Biochemist: The target is a DUF655 domain-containing protein from Thermoproteota: MRPRPRRHFIPDEFAVILDYMPMGNPYDKHSQHRISPIAQGIGTKFFTLVEIVPMKNSTLVIGERIPLSFSPREPGHRVFDRLLYEDLTTIARENLEKTVRRIVEEKERVFVEFFNVAEAINIRMHSLELIPGIGKKTLAMILEERKKKKFDSFDDIRKRLKINDPAKLFVDRIILELQRTEKYYLFVEPYPPSPEYRFLNYLELLYSRTGYNEPW

The starting design is a 70-residue minibinder: DDIYRRARRRLNRLARRRRRFLFRQMWRAGENGDAARVRELQQELRAAFRRFSRLFRQLDELERREAESQ

Structure prediction before any mutation:
Amino acid sequence: MRPRPRRHFIPDEFAVILDYMPMGNPYDKHSQHRISPIAQGIGTKFFTLVEIVPMKNSTLVIGERIPLSFSPREPGHRVFDRLLYEDLTTIARENLEKTVRRIVEEKERVFVEFFNVAEAINIRMHSLELIPGIGKKTLAMILEERKKKKFDSFDDIRKRLKINDPAKLFVDRIILELQRTEKYYLFVEPYPPSPEYRFLNYLELLYSRTGYNEPW
Amino acid sequence: DDIYRRARRRLNRLARRRRRFLFRQMWRAGENGDAARVRELQQELRAAFRRFSRLFRQLDELERREAESQ
């Protein structure tokens, strides 16, 4: 039996519900959650996967955005633990891509700013190249175009770079990072931590530069 | 620090105050076993979220329109 890991700081204040199991999750690693209400969610600011204990006598709805509590002594839906991608139920996985896409689209200004500020990681690799579908040719185009005029929308990226669905680029990268199979992480902090992973933490920078405030 | 950032911070404080109030009422109702009251308060919370979300979107739109006219 593995010891239970210590609670880590979870920076998200809100999550979107990916799955709600009013009768429990029979595959939950915590036995008390196999027979009582439990939910899985994704943080709206930093994409942290979280297990959520609903407030007593409440119900949760898949796709609902909820504020998070981190103490059993405070009112609210309580974060019990961080989840790994492998901990997600089938229903949560089916809801993951569309939920991440919704979050990315709601934060268009934030994600577009990545194209304006992303930097090289080293002499051989640029942060933009970590996004699926962006190779050396597209990178050169991005760097040249942003010198002329900053990108200001997904539509602007589509037209100037001939990228059909710019939001999907970010969605695909975020989901890839959630699976914890990469060396470099732009948006999602790898959990559990390991010295072989590099977290570049672009979301903190992007929220600061765009002045984004999480609503409600 | 501009007028739109100050307005967002004020709106955020009002939204958080309303949210905290409703959650306290939900928690008390839940502890008393009043499931019907919890459901009513959840509906109020969802309505408040939609109202504040509209206000935030309106503020963002005003900022965008003003920036375009400059």

Where do they meet?

Structural biologist: The binder's two helices lie across a site made mostly of loops, including the target's Met55 to Val61, Pro72 to His77, and terminal Pro215 and Trp216. Strands contribute Phe14 and Glu64 to Pro67, and Glu106 and Arg109 sit in helical structure. All structures and outcomes here are computed predictions, not measurements.

Biochemist: We begin with Glu31→Arg and Ala48→Val. Glu31, in the binder's first helix, grazes the target's Lys56, and Ala48, in the second, rests on its Trp216. What happens?

Structural biologist: The modelled interaction gets weaker, with no reliable placement of the binder, so the starting sequence remains our working design. Arginine may repel Lys56, or the branched valine may crowd Trp216.

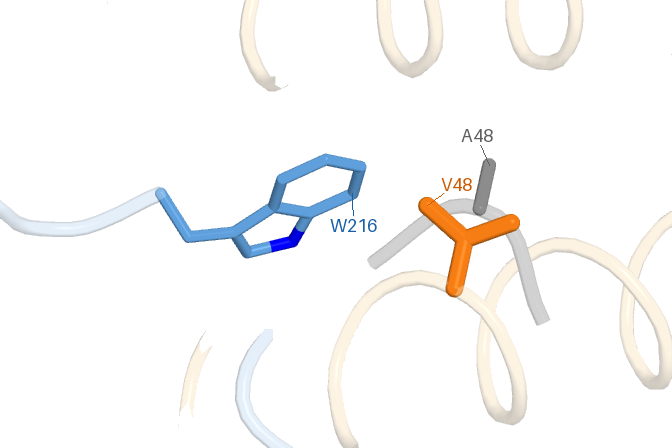
Ala48→Val beside the target's Trp216, with the old side chain gray, the new one orange and target residues blue. The close-ups each come from a single predicted structure, whose polar contacts are dashed; some don't hold up in repeat predictions, and the text doesn't count them.

Biochemist: What about Arg16→Met? That first-helix arginine forms a salt bridge with the target's Glu13.

Structural biologist: It is predicted to diminish binding and is dropped. The pose becomes uncertain, plausibly because methionine keeps a long side chain but has no charge to pair with Glu13.

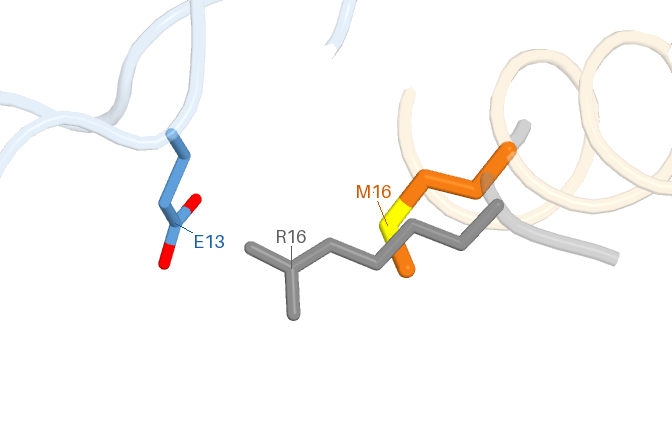
Arg16→Met near the target's Glu13.

Biochemist: In the second helix, Val38 lies against the target's Asn57 and Ser58, and Arg46 pairs with its Glu64. How do Val38→Ala and Arg46→Asn fare together?

Structural biologist: That variant is expected to be a weaker binder, without a dependable pose, and isn't kept. Alanine offers less packing surface and asparagine cannot make the salt bridge; either loss could be responsible.

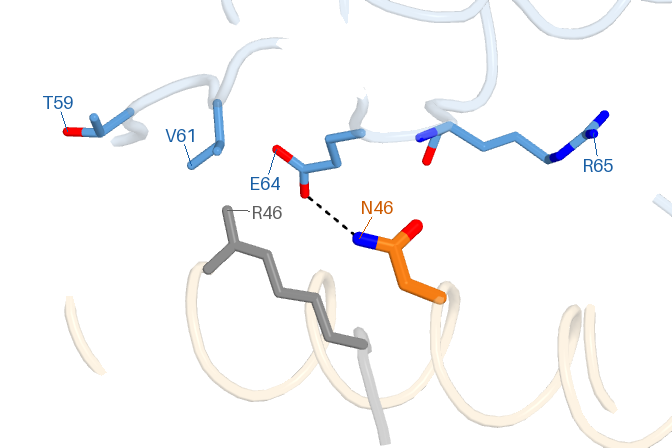
Arg46→Asn with the target's Thr59, Val61, Glu64 and Arg65.

Biochemist: And Ser53→Trp? This second-helix serine has no consistent contact with the target.

Structural biologist: The modelled interaction gets much stronger, and this becomes the working design. Trp53 reaches the target's Arg65, Glu106 and Pro215, while the binder's Arg19 gains a hydrogen bond to the backbone of the target's Trp216. The broad indole probably covers surface that serine cannot reach, since proline rings and the aliphatic parts of charged side chains make good packing partners for aromatics.

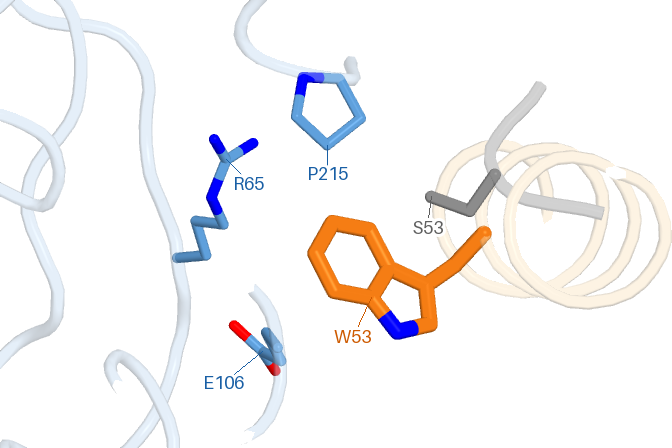
Ser53→Trp among the target's Arg65, Glu106 and Pro215.

Biochemist: One helical turn away, Phe49 sits against the target's Arg65 and Trp216. What does Phe49→Tyr do?

Structural biologist: It is predicted to be neutral, so phenylalanine stays. Tyrosine keeps both partners, though the binder's Trp53 loses touch with Arg65. The ring seems to do the work, with no evident benefit from the hydroxyl.

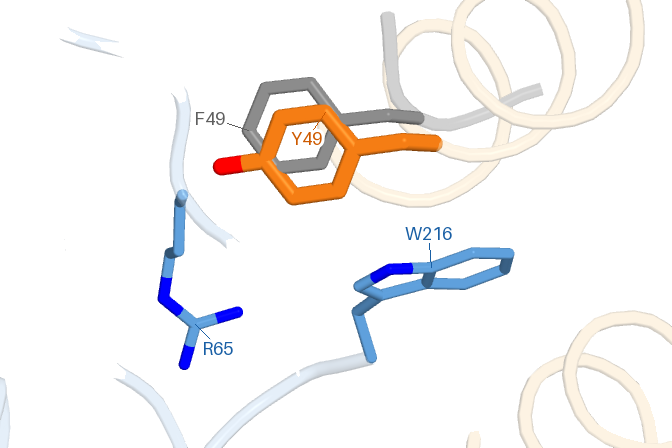
Phe49→Tyr beside the target's Arg65 and Trp216.

Biochemist: Now take Arg9→Tyr, Val38→Gln, Phe52→Tyr and Phe56→Tyr. Arg9 has no regular partner, Val38 meets the target's Asn57 and Ser58, and the phenylalanines touch its Trp216 and Pro215, respectively.

Structural biologist: The combination is predicted to be strongly deleterious and is discarded. No trustworthy pose emerges. Adding polar groups at several packing positions may be costly, but no single substitution can be blamed.

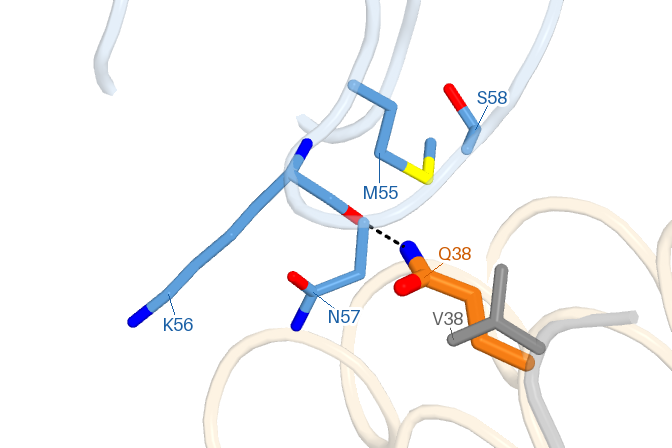
Val38→Gln by the target's Met55, Lys56, Asn57 and Ser58.

Biochemist: How about Phe23→Tyr with Phe56→Lys? Phe23, in the first helix, nestles among the target's Met55, Pro67, Gly76 and His77, while Phe56 touches its Pro215.

Structural biologist: The pair is predicted to boost binding, and both enter the working design. Tyr23 keeps those neighbours except Gly76, and the binder's new Lys56 just brushes the target's Glu106. The binder's Asn12 and Ala15 now meet the target's Pro215, and Arg16 hydrogen-bonds to its Asn213. Meanwhile, Phe52 leaves Trp216, Trp53 leaves Pro215, and Arg19 loses its bond to Trp216. A positive charge near Glu106 or a hydroxyl near His77 could help, but their contributions can't be separated.

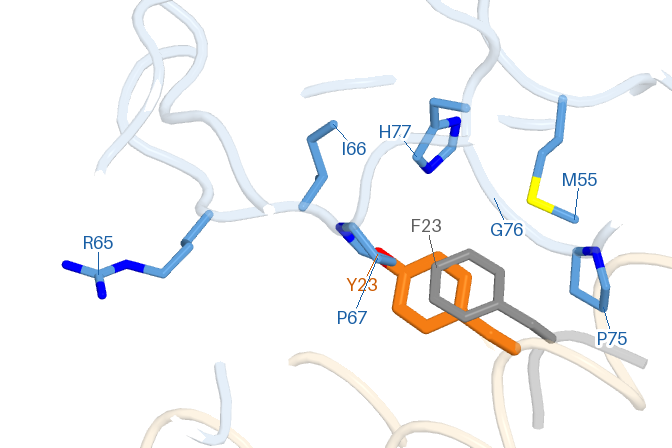
Phe23→Tyr with the target's Met55, Pro67, Gly76, His77 and neighbouring residues.

Biochemist: Gly33, in the binder's connecting loop, skims the target's Asn57, and Asp60, in the second helix, has no lasting contact. What comes of Gly33→Asp and Asp60→Glu?

Structural biologist: The modelled interaction is essentially unchanged, and neither is adopted here. Asp33 makes a salt bridge with the target's Lys56, but the binder's Glu31 loses its own bridge to that lysine, so one may simply replace the other. Glu60 finds no partner, and the binder's Trp27 picks up the target's Glu74.

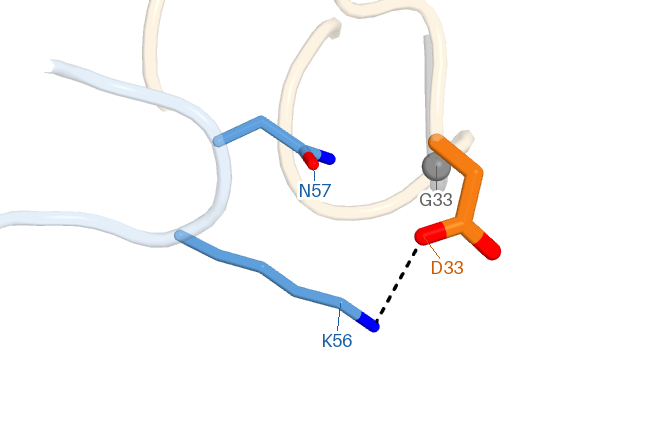
Gly33→Asp near the target's Lys56 and Asn57.

Biochemist: What of Phe52→Leu alone? In the working design, that ring rests on the target's Pro215.

Structural biologist: It is expected to bind about as well, so we stay with phenylalanine. Leu52 and the binder's Leu11 meet the target's Trp216, Arg19 regains its bond there, and Trp53 returns to Pro215. The recently gained contacts of Asn12, Ala15 and Arg16 disappear. The target's tail seems to allow comparable packing arrangements.

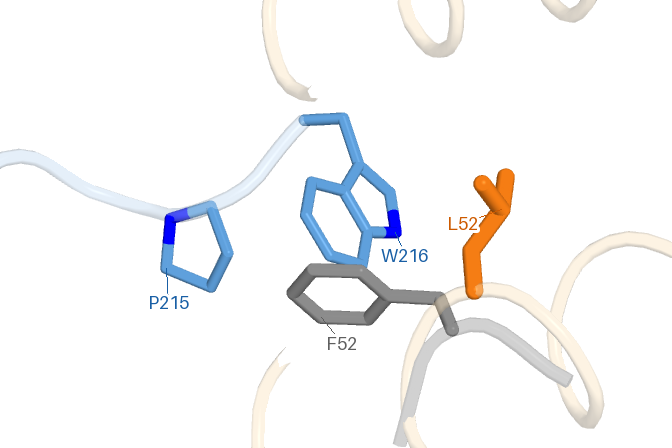
Phe52→Leu beside the target's Pro215 and Trp216.

Biochemist: Consider Arg16→Val, Tyr23→Lys, Ala35→Tyr and Trp53→Glu. On the target, Arg16 contacts Asn213 and Pro215, Tyr23 meets Met55, Pro67 and His77, Ala35 touches Asn57, and Trp53 leans on Glu106.

Structural biologist: This is expected to be a far weaker binder, with no convincing pose, and is set aside. Two packing aromatics give way to charged side chains, one putting an acid near Glu106. Those are plausible causes, though the other substitutions may contribute.

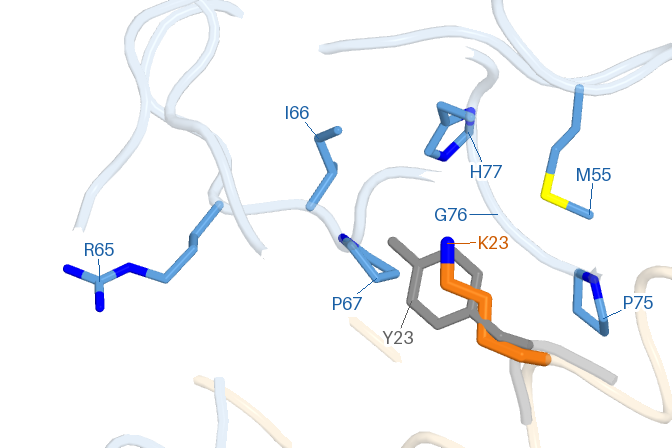
Tyr23→Lys, overlaid on the earlier design's pose, with the target's Met55, Pro67, His77 and neighbouring residues.

Biochemist: And Arg16→Ile, Arg19→Ile, Gln42→Leu and Arg46→Asn? Arg16 bonds to the target's Asn213. Arg19 lies on its Phe14 and Trp216 and bonds to the Pro215 backbone. Gln42 and Arg46 both bond to the target's Thr59 backbone, and also meet Ser58 and Glu64, respectively.

Structural biologist: The modelled interaction gets much weaker and the binder's position is unresolved, so none is retained. The nonpolar replacements cannot make side-chain hydrogen bonds, and asparagine is short and uncharged. Collectively they probably strip away the polar contacts that orient the helices.

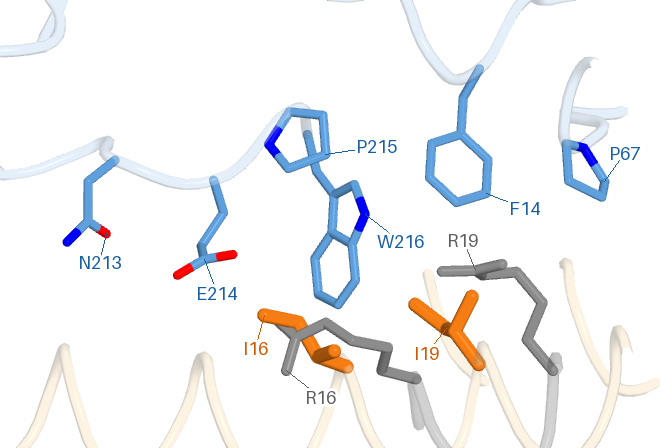
Arg19→Ile and Arg16→Ile with the target's Phe14, Pro67 and Asn213 to Trp216.

Biochemist: Tyr23 sits against the target's Met55, Pro67 and His77. What is predicted for Tyr23→Trp?

Structural biologist: It is predicted to diminish binding sharply, so tyrosine stays. Tryptophan keeps those partners and adds Pro75 and Gly76, and the binder's Phe52 reaches Trp216. However, the binder's Glu31 loses the target's Lys56, and Ala15 loses Pro215. The larger ring may nudge the helix out of place, although the contacts don't fully explain so large a drop.

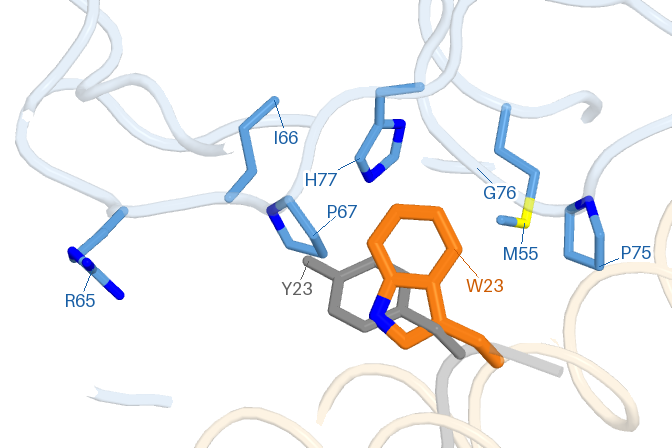
Tyr23→Trp with the target's Met55, Pro67, Pro75, Gly76, His77 and neighbouring residues.

Biochemist: Then Arg46→Leu with Phe52→Met? Arg46 engages the target's Thr59 backbone and Glu64, and Phe52 touches its Pro215.

Structural biologist: They are predicted to be highly deleterious, leave the pose undetermined, and are rejected. I suspect the loss of Arg46, since leucine can make neither polar contact and position 52 has already tolerated a nonaromatic residue. Still, neither substitution is examined alone.

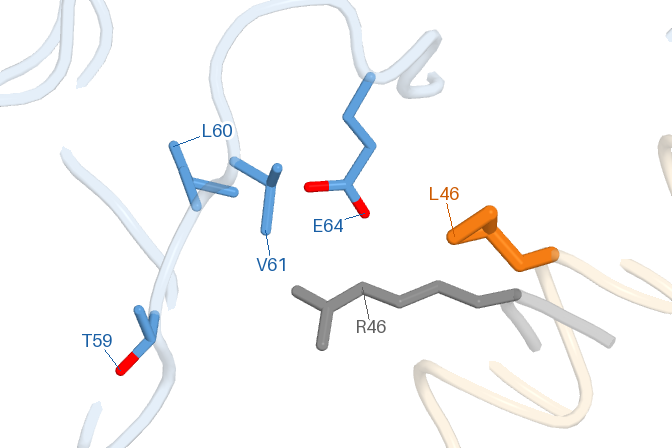
Arg46→Leu with the target's Thr59, Leu60, Val61 and Glu64.

Biochemist: What about Arg19→Lys and Phe49→His? Both old residues touch the target's Trp216. Arg19 also contacts Phe14 and the Pro215 backbone, and Phe49 contacts Arg65.

Structural biologist: The predicted effect is neutral, and the working design stands. Lys19 lies against the target's Pro67 and Trp216. His49 keeps phenylalanine's partners and hydrogen-bonds to the Trp216 backbone, as Trp53 now does, while Asn12, Ala15 and Arg16 lose contacts with the target's tail. Keeping a long cation and a flat ring apparently suffices.

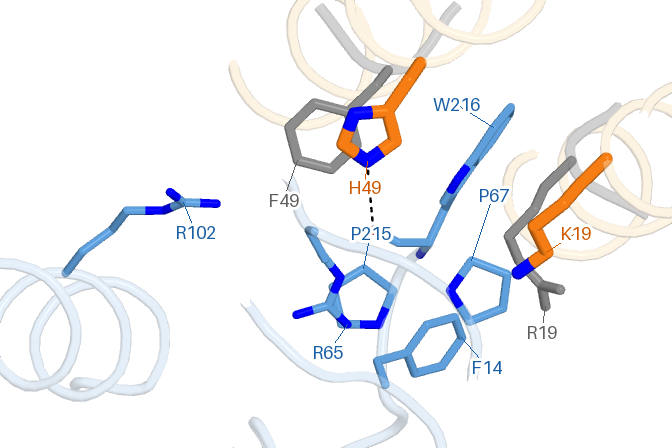
Arg19→Lys and Phe49→His with the target's Phe14, Arg65, Pro67, Arg102, Pro215 and Trp216.

Biochemist: How do Ala15→Gly, Gly33→Asp, Phe52→Leu and Ala67→Arg do together? Ala15 and Phe52 touch the target's Pro215, Gly33 skims its Asn57, and Ala67, near the binder's end, has no stable contact.

Structural biologist: The modelled interaction gets stronger, and all four join the working design. Asp33 pairs with the target's Lys56, and Tyr23 regains Gly76. Leu52 and the binder's Leu11 pack against Trp216, which Gly15 only grazes. Arg19 shifts its backbone bond from Pro215 to Trp216, and Arg16 releases the tail. Glycine may leave room for Trp216, but the cause is unclear: Asp33 and Leu52 each appeared in neutral variants, and Arg67 sits near the target's like-charged Arg109.

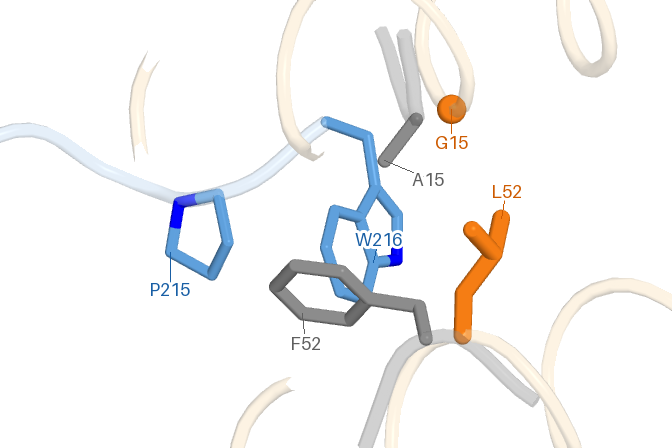
Ala15→Gly and Phe52→Leu beside the target's Pro215 and Trp216.

Biochemist: And Asp34→Ser? That binder loop residue makes only glancing contact with the target's Asn57.

Structural biologist: The variant is expected to be a much weaker binder, so aspartate stays. Serine grazes Asn57 just the same. Elsewhere, Leu11 leaves the target's Trp216, Arg19 trades its hydrogen bond there for packing, and Tyr23 loses a hydrogen bond to His77, while Leu45 and Phe49 gain packing. The local contacts don't explain the result; an effect on loop shape or charge is possible.

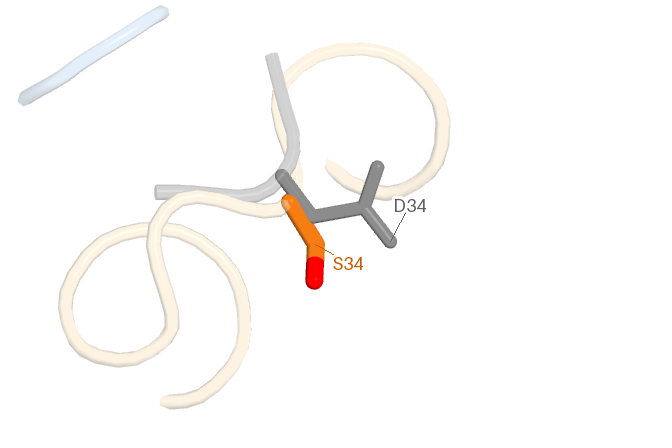
Asp34→Ser, with no target residue close enough to be drawn.

Biochemist: Which design comes out best overall?

Structural biologist: The one carrying Ala15→Gly, Phe23→Tyr, Gly33→Asp, Phe52→Leu, Ser53→Trp, Phe56→Lys and Ala67→Arg: DDIYRRARRRLNRLGRRRRRFLYRQMWRAGENDDAARVRELQQELRAAFRRLWRLKRQLDELERRERESQ

It is expected to be a far stronger binder than the starting design, and its interface is modelled with confidence.

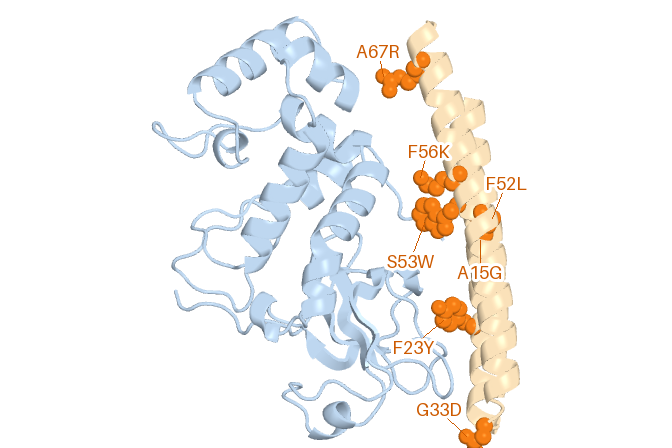
The final complex, with the target pale blue, the binder pale orange and side chains that differ from the start as orange spheres.

Biochemist: So what does this target want from a binder?

Structural biologist: The predictions favor enclosing the target's Pro215 and Trp216. Tryptophan at binder position 53 gives the clearest gain, supported by Leu11, a ring at 49, leucine or phenylalanine at 52, and a long cation at 19. They also favor tyrosine or phenylalanine at 23, beside Met26 and Trp27, against the target's Met55 and the patch around its His77.

Polar contacts complete the preferred interface. The binder's Gln42 and Arg46 hold the target's Thr59, Arg46 pairs with Glu64, and the binder's Lys56 pairs with Glu106. An acid near the binder's loop meets the target's Lys56, with Val38 packed close by on Asn57 and Ser58.

The predictions disfavor tryptophan at 23, serine at 34 and, at least in the starting design, methionine at 16. Replacing Val38 or Arg46 also looks risky, though that evidence comes only from combined substitutions.